An arginine sits in the middle of a helical face of the mini-circle protein from Luteococcus, surrounded by acidic side chains and patches of leucine, alanine and valine. This face is the target for a series of nanobody mutants, each compared with the parent sequence, meaning the best design up to that point. Every structure and every effect on binding described here comes from a computer prediction, and none has been measured.

The target sequence: MSTDRILLEFTLTKFDELFELIGGAGDELANRRPSAQGANSLYAIGAHVLGMVRFWSCTTNRGVEVERDRDAEFTATGSVAELLERAAVERERFITDVVSVRAHSVPARKPEGRDEQWLVSCHGVLLHVFEEICQHLGHAELTRDLLRG

The starting nanobody: QVQLQESGGGLVQAGGSLRLSCAASGRSFFFWLVGWYRQAPGKEREFVATITAAGRTNYADSVKGRFTISRDNAKNTVYLQMNSLKPEDTAVYYCAALNFPLDSSGYNAGDMDYWGQGTQVTVSS

This is the structural model for those sequences.
């Protein structure tokens, strides 16, 4: 059994927690930005995670070019219901991407100018995806709490 | 821990319709693959239909065109609309959920993570 099955399970667990948190906030709260400089709304955190996951699991690991506007992710607003529908689609794509590569394989398309240690294997890239989702979940939990004051 | 609860079973005349519901309690199955399976007395449990979180569906050949699986993500519920029922549709119907398939199948009963208790559907001639 591939070690990436366990990583997939952990990653999907945290992915689901993030989007359930955003879904529970509702449209108004999810689209509010905290007053702190550089802080993101819950909606933008979700939009960013979807773009980030696709970039690492598909473009980087599988070499499939996907249009992405990273800057737009951080200013994104919209319906939470529509964001969750996107999340469902991207979750399925992520699972396909993970099962389509071998853990020890070199990523098909490393980003230009990046030399992080985890970029040496598809497994390392997926660990980075897990790491980012966990960081963003932590940020989302605090953002929700601050906004509900 | 997810607990699945089926409802909507019962007795119906051939040619009639029933709508089964599967609701989760505990954790949400909003992002999970959900399916319906059925087991007639003395037979093995068989695949009926699945639906992914994104809304993609698959059906057993024996029910295509008569059964429709759907989901209401706001209510965390999956439905099986059964039309043009036949006596051979008589079975206990089970809801099942799978967090994610590890390969392209995901339809086999042995792959499912959670099962409901089942609801009886009886189709009389």
């Amino acid at each position: 059994m591939s070690t990436d099955r366990i990583l997939l399970e952990f990653t999907l667990t945290k992915f689901d927690e993030l989007f359930e948190l955003i879904g529970g906030a509702g449209d108004e709260l999810a689209n509010r930005r905290p007053s702190a400089q550089g802080a993101n709304s819950l909606y933008a955190i979700g939009a960013h995670v979807l773009g980030m996951v696709r970039f690492w699991s598909c473009t980087t690991n599988r070499g499939v070019e996907v249009e992405r506007d990273r800057d737009a992710e951080f200013t994104a607003t919209g319906s939470v219901a529509e964001l969750l529908e996107r999340a469902a689609v991207e979750r399925e794509r992520f699972i396909t991407d993970v099962v389509s590569v071998r853990a020890h394989s070199v990523p098909a398309r490393k980003p230009e100018g990046r030399d992080e240690q985890w970029l040496v294997s598809c497994h390392g890239v997926l660990l980075h995806v897990f790491e980012e989702i966990c960081q963003h979940l932590g940020h989302a939990e605090l953002t929700r709490d601050l906004l509900r004051g | 821990q997810v607990q699945l609860q089926e409802s909507g079973g019962g007795l119906v005349q051939a040619g009639g319709s029933l709508r089964l519901s599967c609701a989760a309690s505990g954790r949400s199955f909003f992002f999970w693959l959900v399916g319906w399976y059925r087991q007639a007395p003395g037979k093995e449990r068989e695949f009926v239909a699945t639906i992914t979180a994104a809304g993609r569906t698959n059906y057993a050949d024996s029910v295509k065109g008569r059964f429709t699986i759907s989901r209401d993500n706001a209510k965390n519920t999956v439905y099986l609309q059964m039309n043009s029922l036949k006596p051979e549709d008589t079975a206990v119907y089970y809801c099942a959920a799978l967090n994610f398939p590890l390969d392209s199948s995901g339809y086999n009963a042995g792959d499912m993570d959670y099962w409901g208790q089942g609801t009886q559907v009886t189709v009389s001639s």

Residues are numbered sequentially along each chain, without an antibody numbering scheme, and the central arginine is target Arg91. In the starting model it forms hydrogen bonds with binder Phe31 and Asn99, in the CDR1 and CDR3 loops, while the binder's CDR2 loop meets target Glu92.

## Leu102→Glu

What happens when Leu102→Glu puts a negative charge in the binder's CDR3? The mutant is expected to be a weaker binder, so the parent sequence stays. Leucine rests against target Arg5, and a glutamate could in principle pair with that arginine. The mutant has no reliable modelled pose, however, so we can only infer that a nonpolar side chain suits this spot better.

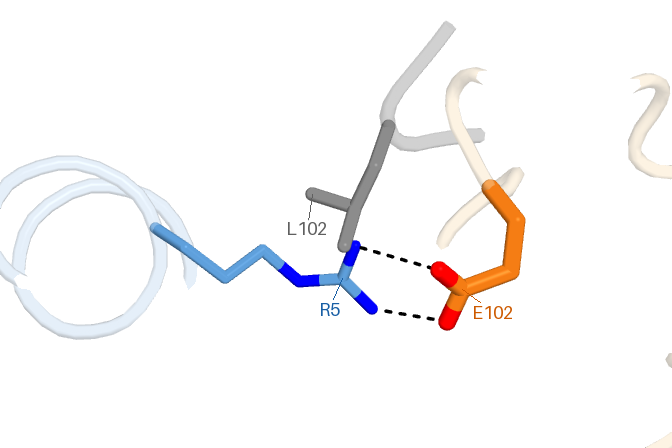
Leu102→Glu near target Arg5, with the old side chain in gray, the new one in orange and the target in blue. In every panel, a dashed line is a polar contact in that particular model; the text follows the consensus of the predictions, so the two can differ.

## Ser104→Leu

How does Ser104→Leu, further along CDR3, fare? It comes out ahead in the prediction and is carried forward. Serine has no consistent partner on the target, whereas leucine lies against target Glu92. Glutamate is charged only at its tip, and its carbon stem may give the larger, nonpolar side chain something to lean on.

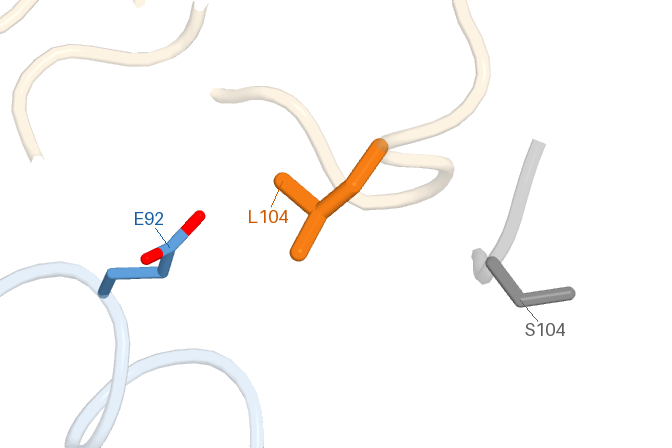
Ser104→Leu beside target Glu92, with the old binder superimposed on the new pose.

## Phe30→Arg and Asn99→Phe

What comes of pairing Phe30→Arg in CDR1 with Asn99→Phe in CDR3? The double mutant is a better predicted binder, and both substitutions join the parent sequence.

Binder Phe30 touches target Leu84 and Ala88. The arginine keeps the Leu84 contact and adds a salt bridge to target Glu20. At binder position 99, phenylalanine gives up asparagine's side-chain hydrogen bond to target Arg91, keeps the backbone one, and settles against target Glu9, Leu12 and Thr13. Nearby, binder Ser28 gains a hydrogen bond to target Glu20 and binder Phe100 reaches target Leu8, while binder Phe31 loses touch with target Phe15. Both the charge pairing and the new packing could help, and this mutant cannot separate them.

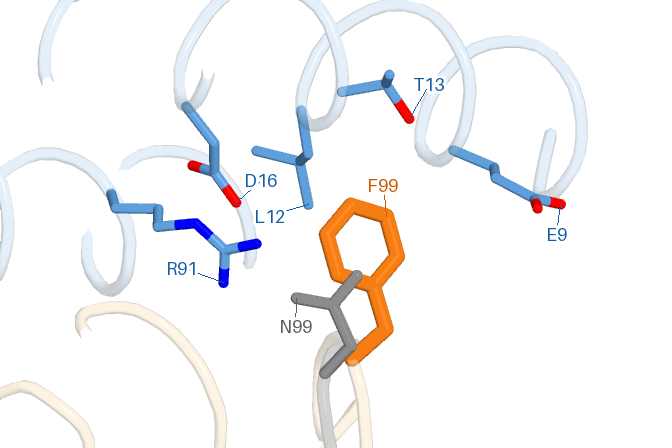
Asn99→Phe with target Glu9, Leu12, Thr13, Asp16 and Arg91.

## Phe100→Val

Does shrinking a CDR3 side chain with Phe100→Val help or hurt? It is expected to help, and valine is kept. It touches target Leu8, Glu9 and Leu12 just as the ring does, and neighbouring binder Pro101 now meets target Ile95. The compact side chain may let the loop sit more snugly against the helices.

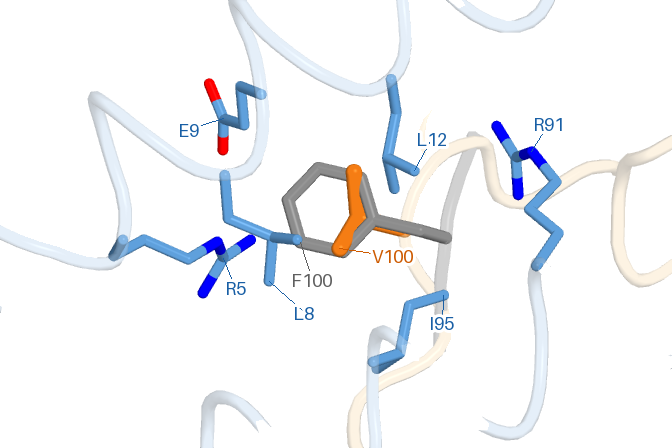
Phe100→Val among target residues including Leu8, Glu9, Leu12 and Ile95.

## Ala53→Phe

What does an aromatic ring in CDR2, from Ala53→Phe, do? This mutant is disfavored by the calculation and set aside. Alanine touches target Ala88, while phenylalanine extends to target Arg91, Glu92 and Ile95 as well. Binder Thr52 also gains packing against target Glu92, and binder Phe99 against target Glu9. These added contacts do not explain the outcome, though fitting a ring so close to the helix may carry a cost.

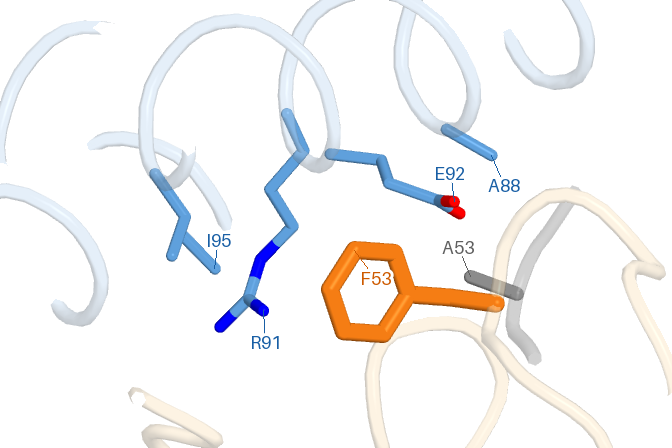
Ala53→Phe with target Ala88, Arg91, Glu92 and Ile95.

## Phe99→Gln and Asp111→Glu

How do Phe99→Gln and Asp111→Glu, both in CDR3, perform together? They come out about level in the prediction, and neither is adopted. Glutamine trades the ring's packing against target Leu12 and Thr13 for a hydrogen bond to Thr13, and the backbone bond to target Arg91 survives. Binder position 111 makes no lasting contact with either side chain. Elsewhere, binder Trp32 gains a hydrogen bond to target Asp16, and binder Ala53 slips from target Ala88. The polar gains may roughly offset the lost packing.

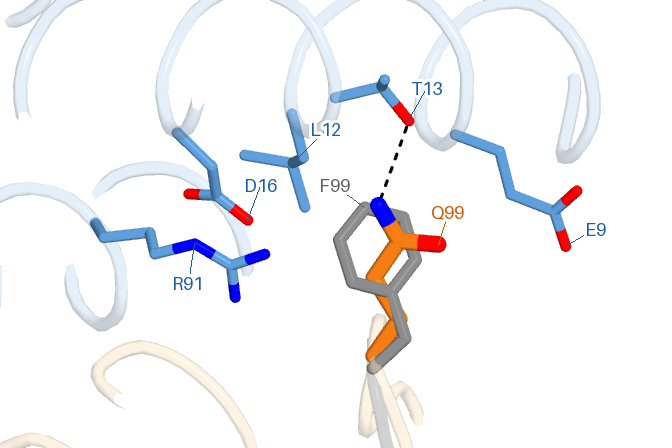
Phe99→Gln with target Glu9, Leu12, Thr13, Asp16 and Arg91.

## Leu102→Ile

Does Leu102→Ile, which moves the branch point of a CDR3 side chain, make a difference? The mutant is expected to be a stronger binder and becomes the parent sequence. Where leucine lies against target Arg5, isoleucine meets target Val99. Binder Phe99 also picks up target Glu9, while binder Ala54 loses target Val89. The two side chains match in size, so the advantage probably comes from a shape that reaches a nonpolar partner.

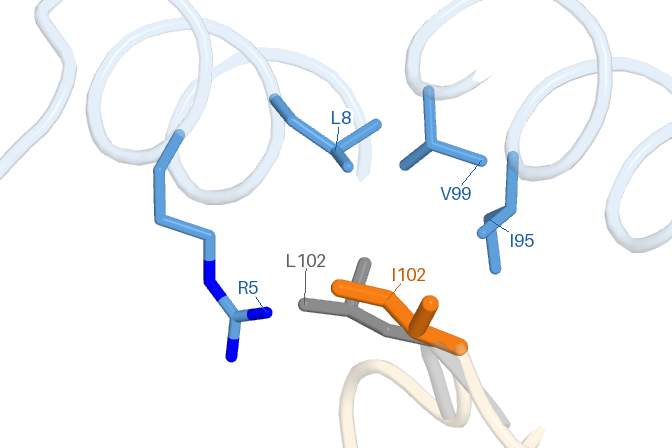
Leu102→Ile with target Arg5, Leu8, Ile95 and Val99.

## Ser28→Glu

How does CDR1 respond to Ser28→Glu? The mutant comes out far behind in the prediction, and serine stays. Binder Ser28 sits against target Glu20 and forms a hydrogen bond with it. The mutant cannot be placed on the target with confidence, but repulsion is a likely cause, since the new carboxylate would face a stretch carrying target Asp16, Glu17 and Glu20.

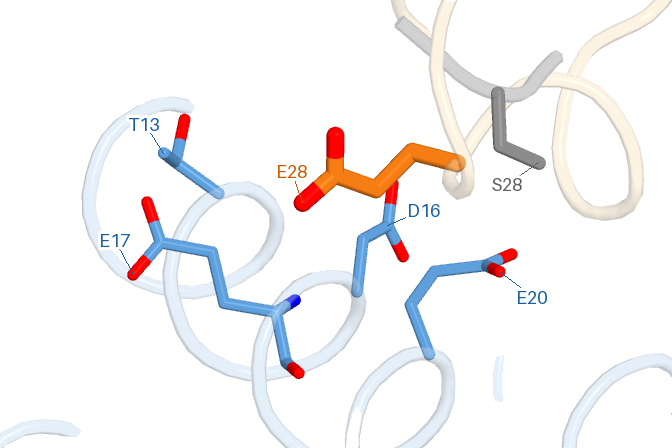
Ser28→Glu superimposed on the parent's pose, near target Thr13, Asp16, Glu17 and Glu20.

## Pro101→Gly

What is the effect of Pro101→Gly in CDR3? It is expected to hurt, so proline remains. The proline ring rests on target Ile95, which glycine only grazes. Proline also restricts the backbone while glycine frees it, so the mutant may lose both a nonpolar contact and some of the loop's shape.

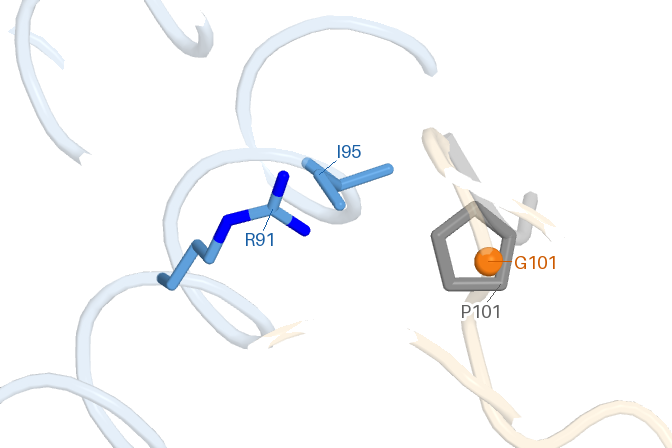
Pro101→Gly beside target Arg91 and Ile95.

## Ala53→Gly

What if Ala53→Gly removes a methyl group from CDR2? The substitution is favored by the calculation and enters the parent sequence. Alanine at this stage hardly reaches target Ala88. Glycine makes a backbone hydrogen bond to target Glu92, and adjacent binder Ala54 comes to rest on target Ala88 and Val89. Losing the side chain seems to let the loop itself approach the helix.

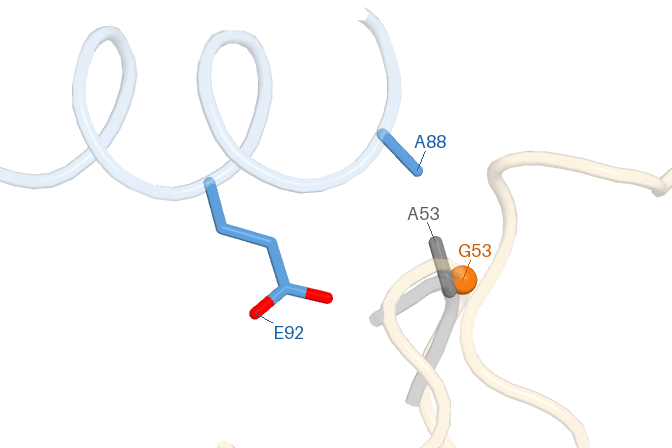
Ala53→Gly with target Ala88 and Glu92.

## Gly53→Lys

How does a positive charge at the same position, Gly53→Lys, compare? This is a much poorer predicted binder, and glycine is retained. Lysine might seem a natural partner for target Glu92, but the calculation finds no dependable pose for the mutant. A long side chain plausibly prevents the close approach that lets glycine's backbone bond to that glutamate.

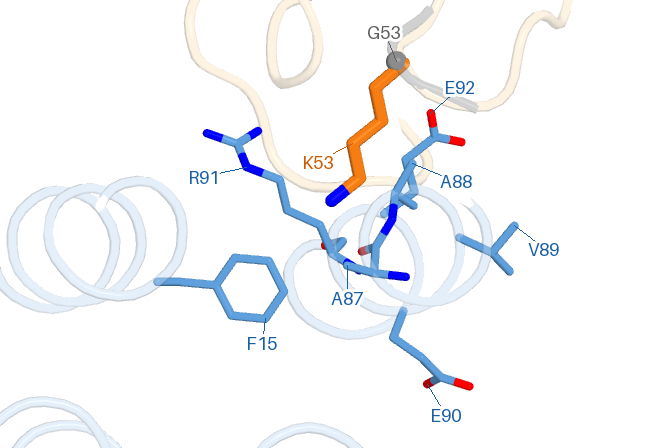
Gly53→Lys superimposed on the parent's pose, among target residues including Ala88, Val89, Arg91 and Glu92.

## Gly53→Tyr

And what about Gly53→Tyr? It is strongly disfavored by the calculation, leaving the parent sequence unchanged. Tyrosine lies against target Leu84 and Ala88, and binder Arg30 also gains contact with Leu84. In exchange, binder positions 53 and 54 both lose their backbone hydrogen bonds to target Glu92, and binder Ala54 leaves target Ala88. Together with phenylalanine and lysine, this suggests that bulk here costs more than its contacts return.

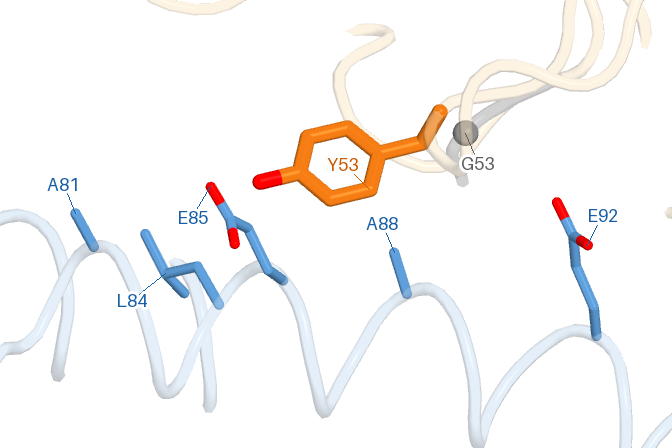
Gly53→Tyr with target Ala81, Leu84, Glu85, Ala88 and Glu92.

## Arg30→Glu

What follows when Arg30→Glu reverses a charge in CDR1? The mutant is expected to be a far weaker binder and is dropped. Arginine forms a salt bridge with target Glu20, and glutamate would bring like charges together instead. No trustworthy pose is available to confirm this, but the reading agrees with the result for binder Ser28→Glu.

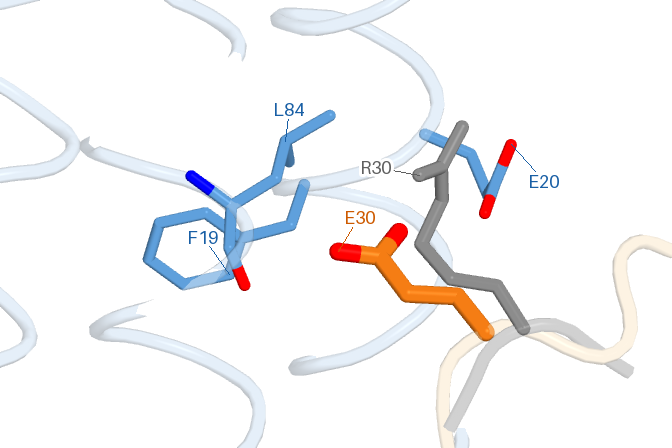
Arg30→Glu superimposed on the parent's pose, near target Phe19, Glu20 and Leu84.

## Phe31→Ile

How does Phe31→Ile, exchanging one nonpolar CDR1 side chain for another, turn out? It falls far behind in the prediction and is not kept. Phenylalanine nestles between helices, touching target Asp16, Phe19, Ala87, Ala88 and Arg91. Isoleucine loses Phe19, Ala87 and the backbone hydrogen bond to Arg91, and the salt bridge from binder Arg30 to target Glu20 also disappears. The shorter, branched side chain apparently cannot fill the space as a flat ring does.

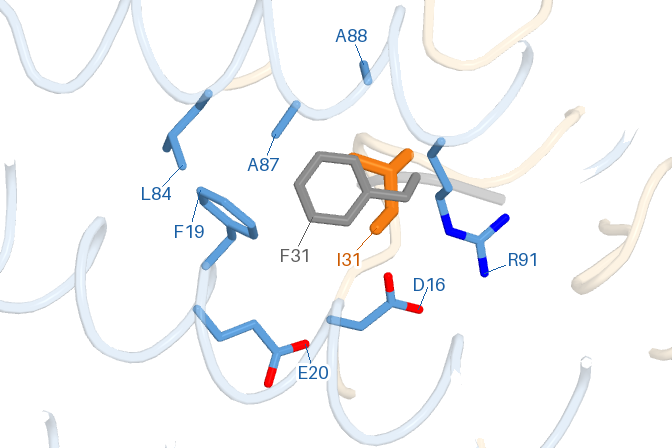
Phe31→Ile among target residues including Asp16, Phe19, Ala87, Ala88 and Arg91.

## Phe31→His

What does a polar ring do there, with Phe31→His? It is expected to hurt a great deal, so phenylalanine stays. Histidine keeps the backbone bond to target Arg91, touches target Phe15 and adds a hydrogen bond to target Asp16. Like isoleucine, though, it misses target Phe19 and Ala87, and binder Gly53 loses its backbone bond to target Glu92. The pocket seems to prefer a ring that is both large and nonpolar.

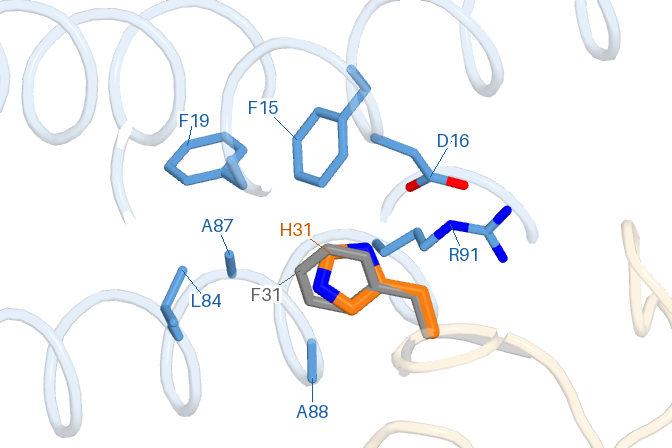
Phe31→His among target residues including Phe15, Asp16, Phe19, Ala87 and Arg91.

## Ser28→Asn

Where does Ser28→Asn, placing an amide in CDR1, leave the design? Predicted binding is about the same, and the parent sequence keeps serine. Asparagine still lies against target Glu20 but lacks serine's hydrogen bond to it. That bond therefore looks dispensable, which points to charge as the likelier problem with glutamate at this position.

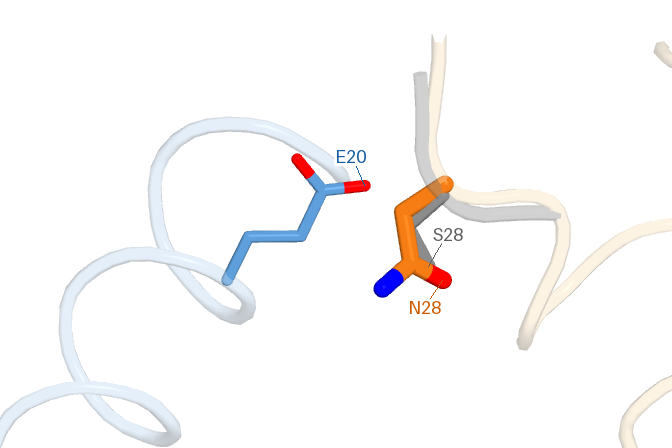
Ser28→Asn beside target Glu20.

## What this target wants

The best design overall carries Phe30→Arg, Ala53→Gly, Asn99→Phe, Phe100→Val, Leu102→Ile and Ser104→Leu. It is a far better predicted binder than the starting nanobody, and its interface is modelled with confidence.

Its sequence: QVQLQESGGGLVQAGGSLRLSCAASGRSFRFWLVGWYRQAPGKEREFVATITGAGRTNYADSVKGRFTISRDNAKNTVYLQMNSLKPEDTAVYYCAALFVPIDLSGYNAGDMDYWGQGTQVTVSS

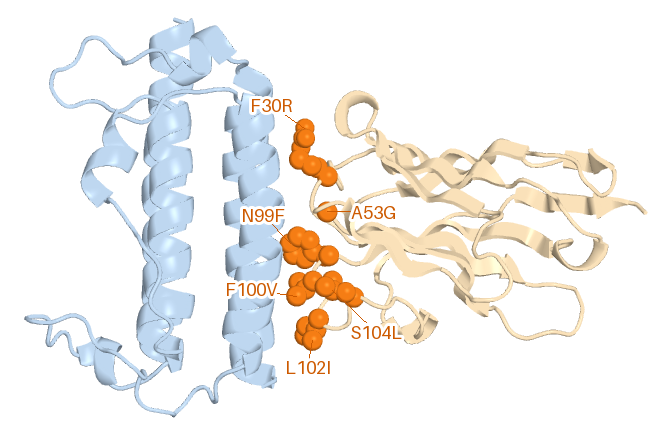
The whole final complex, with the target in pale blue, the binder in pale orange and the side chains that differ from the start as orange spheres.

In the binder's CDR1, the predictions favor phenylalanine at position 31, reaching target Phe19 and Ala87 while its backbone bonds to target Arg91. Facing target Glu20, they favor arginine at binder position 30 and a small, neutral polar residue at 28. In CDR2 they favor glycine at 53, which joins binder Thr52 and Ala54 in hydrogen bonding to target Glu92.

In CDR3 the preference is for compact nonpolar side chains, with binder Val100, Pro101 and Ile102 covering target Leu8, Leu12, Ile95 and Val99, and also touching target Arg5 in the final model. Binder position 99 appears more tolerant, holding its backbone bond to target Arg91 with every side chain tried. Leucine at binder position 104 is favored when introduced, although it is not among the final contacts.

The predictions argue against glutamate at binder positions 28, 30 and 102, glycine at 101, smaller replacements for the ring at 31, and bulky side chains at 53, even when they touch more of the target.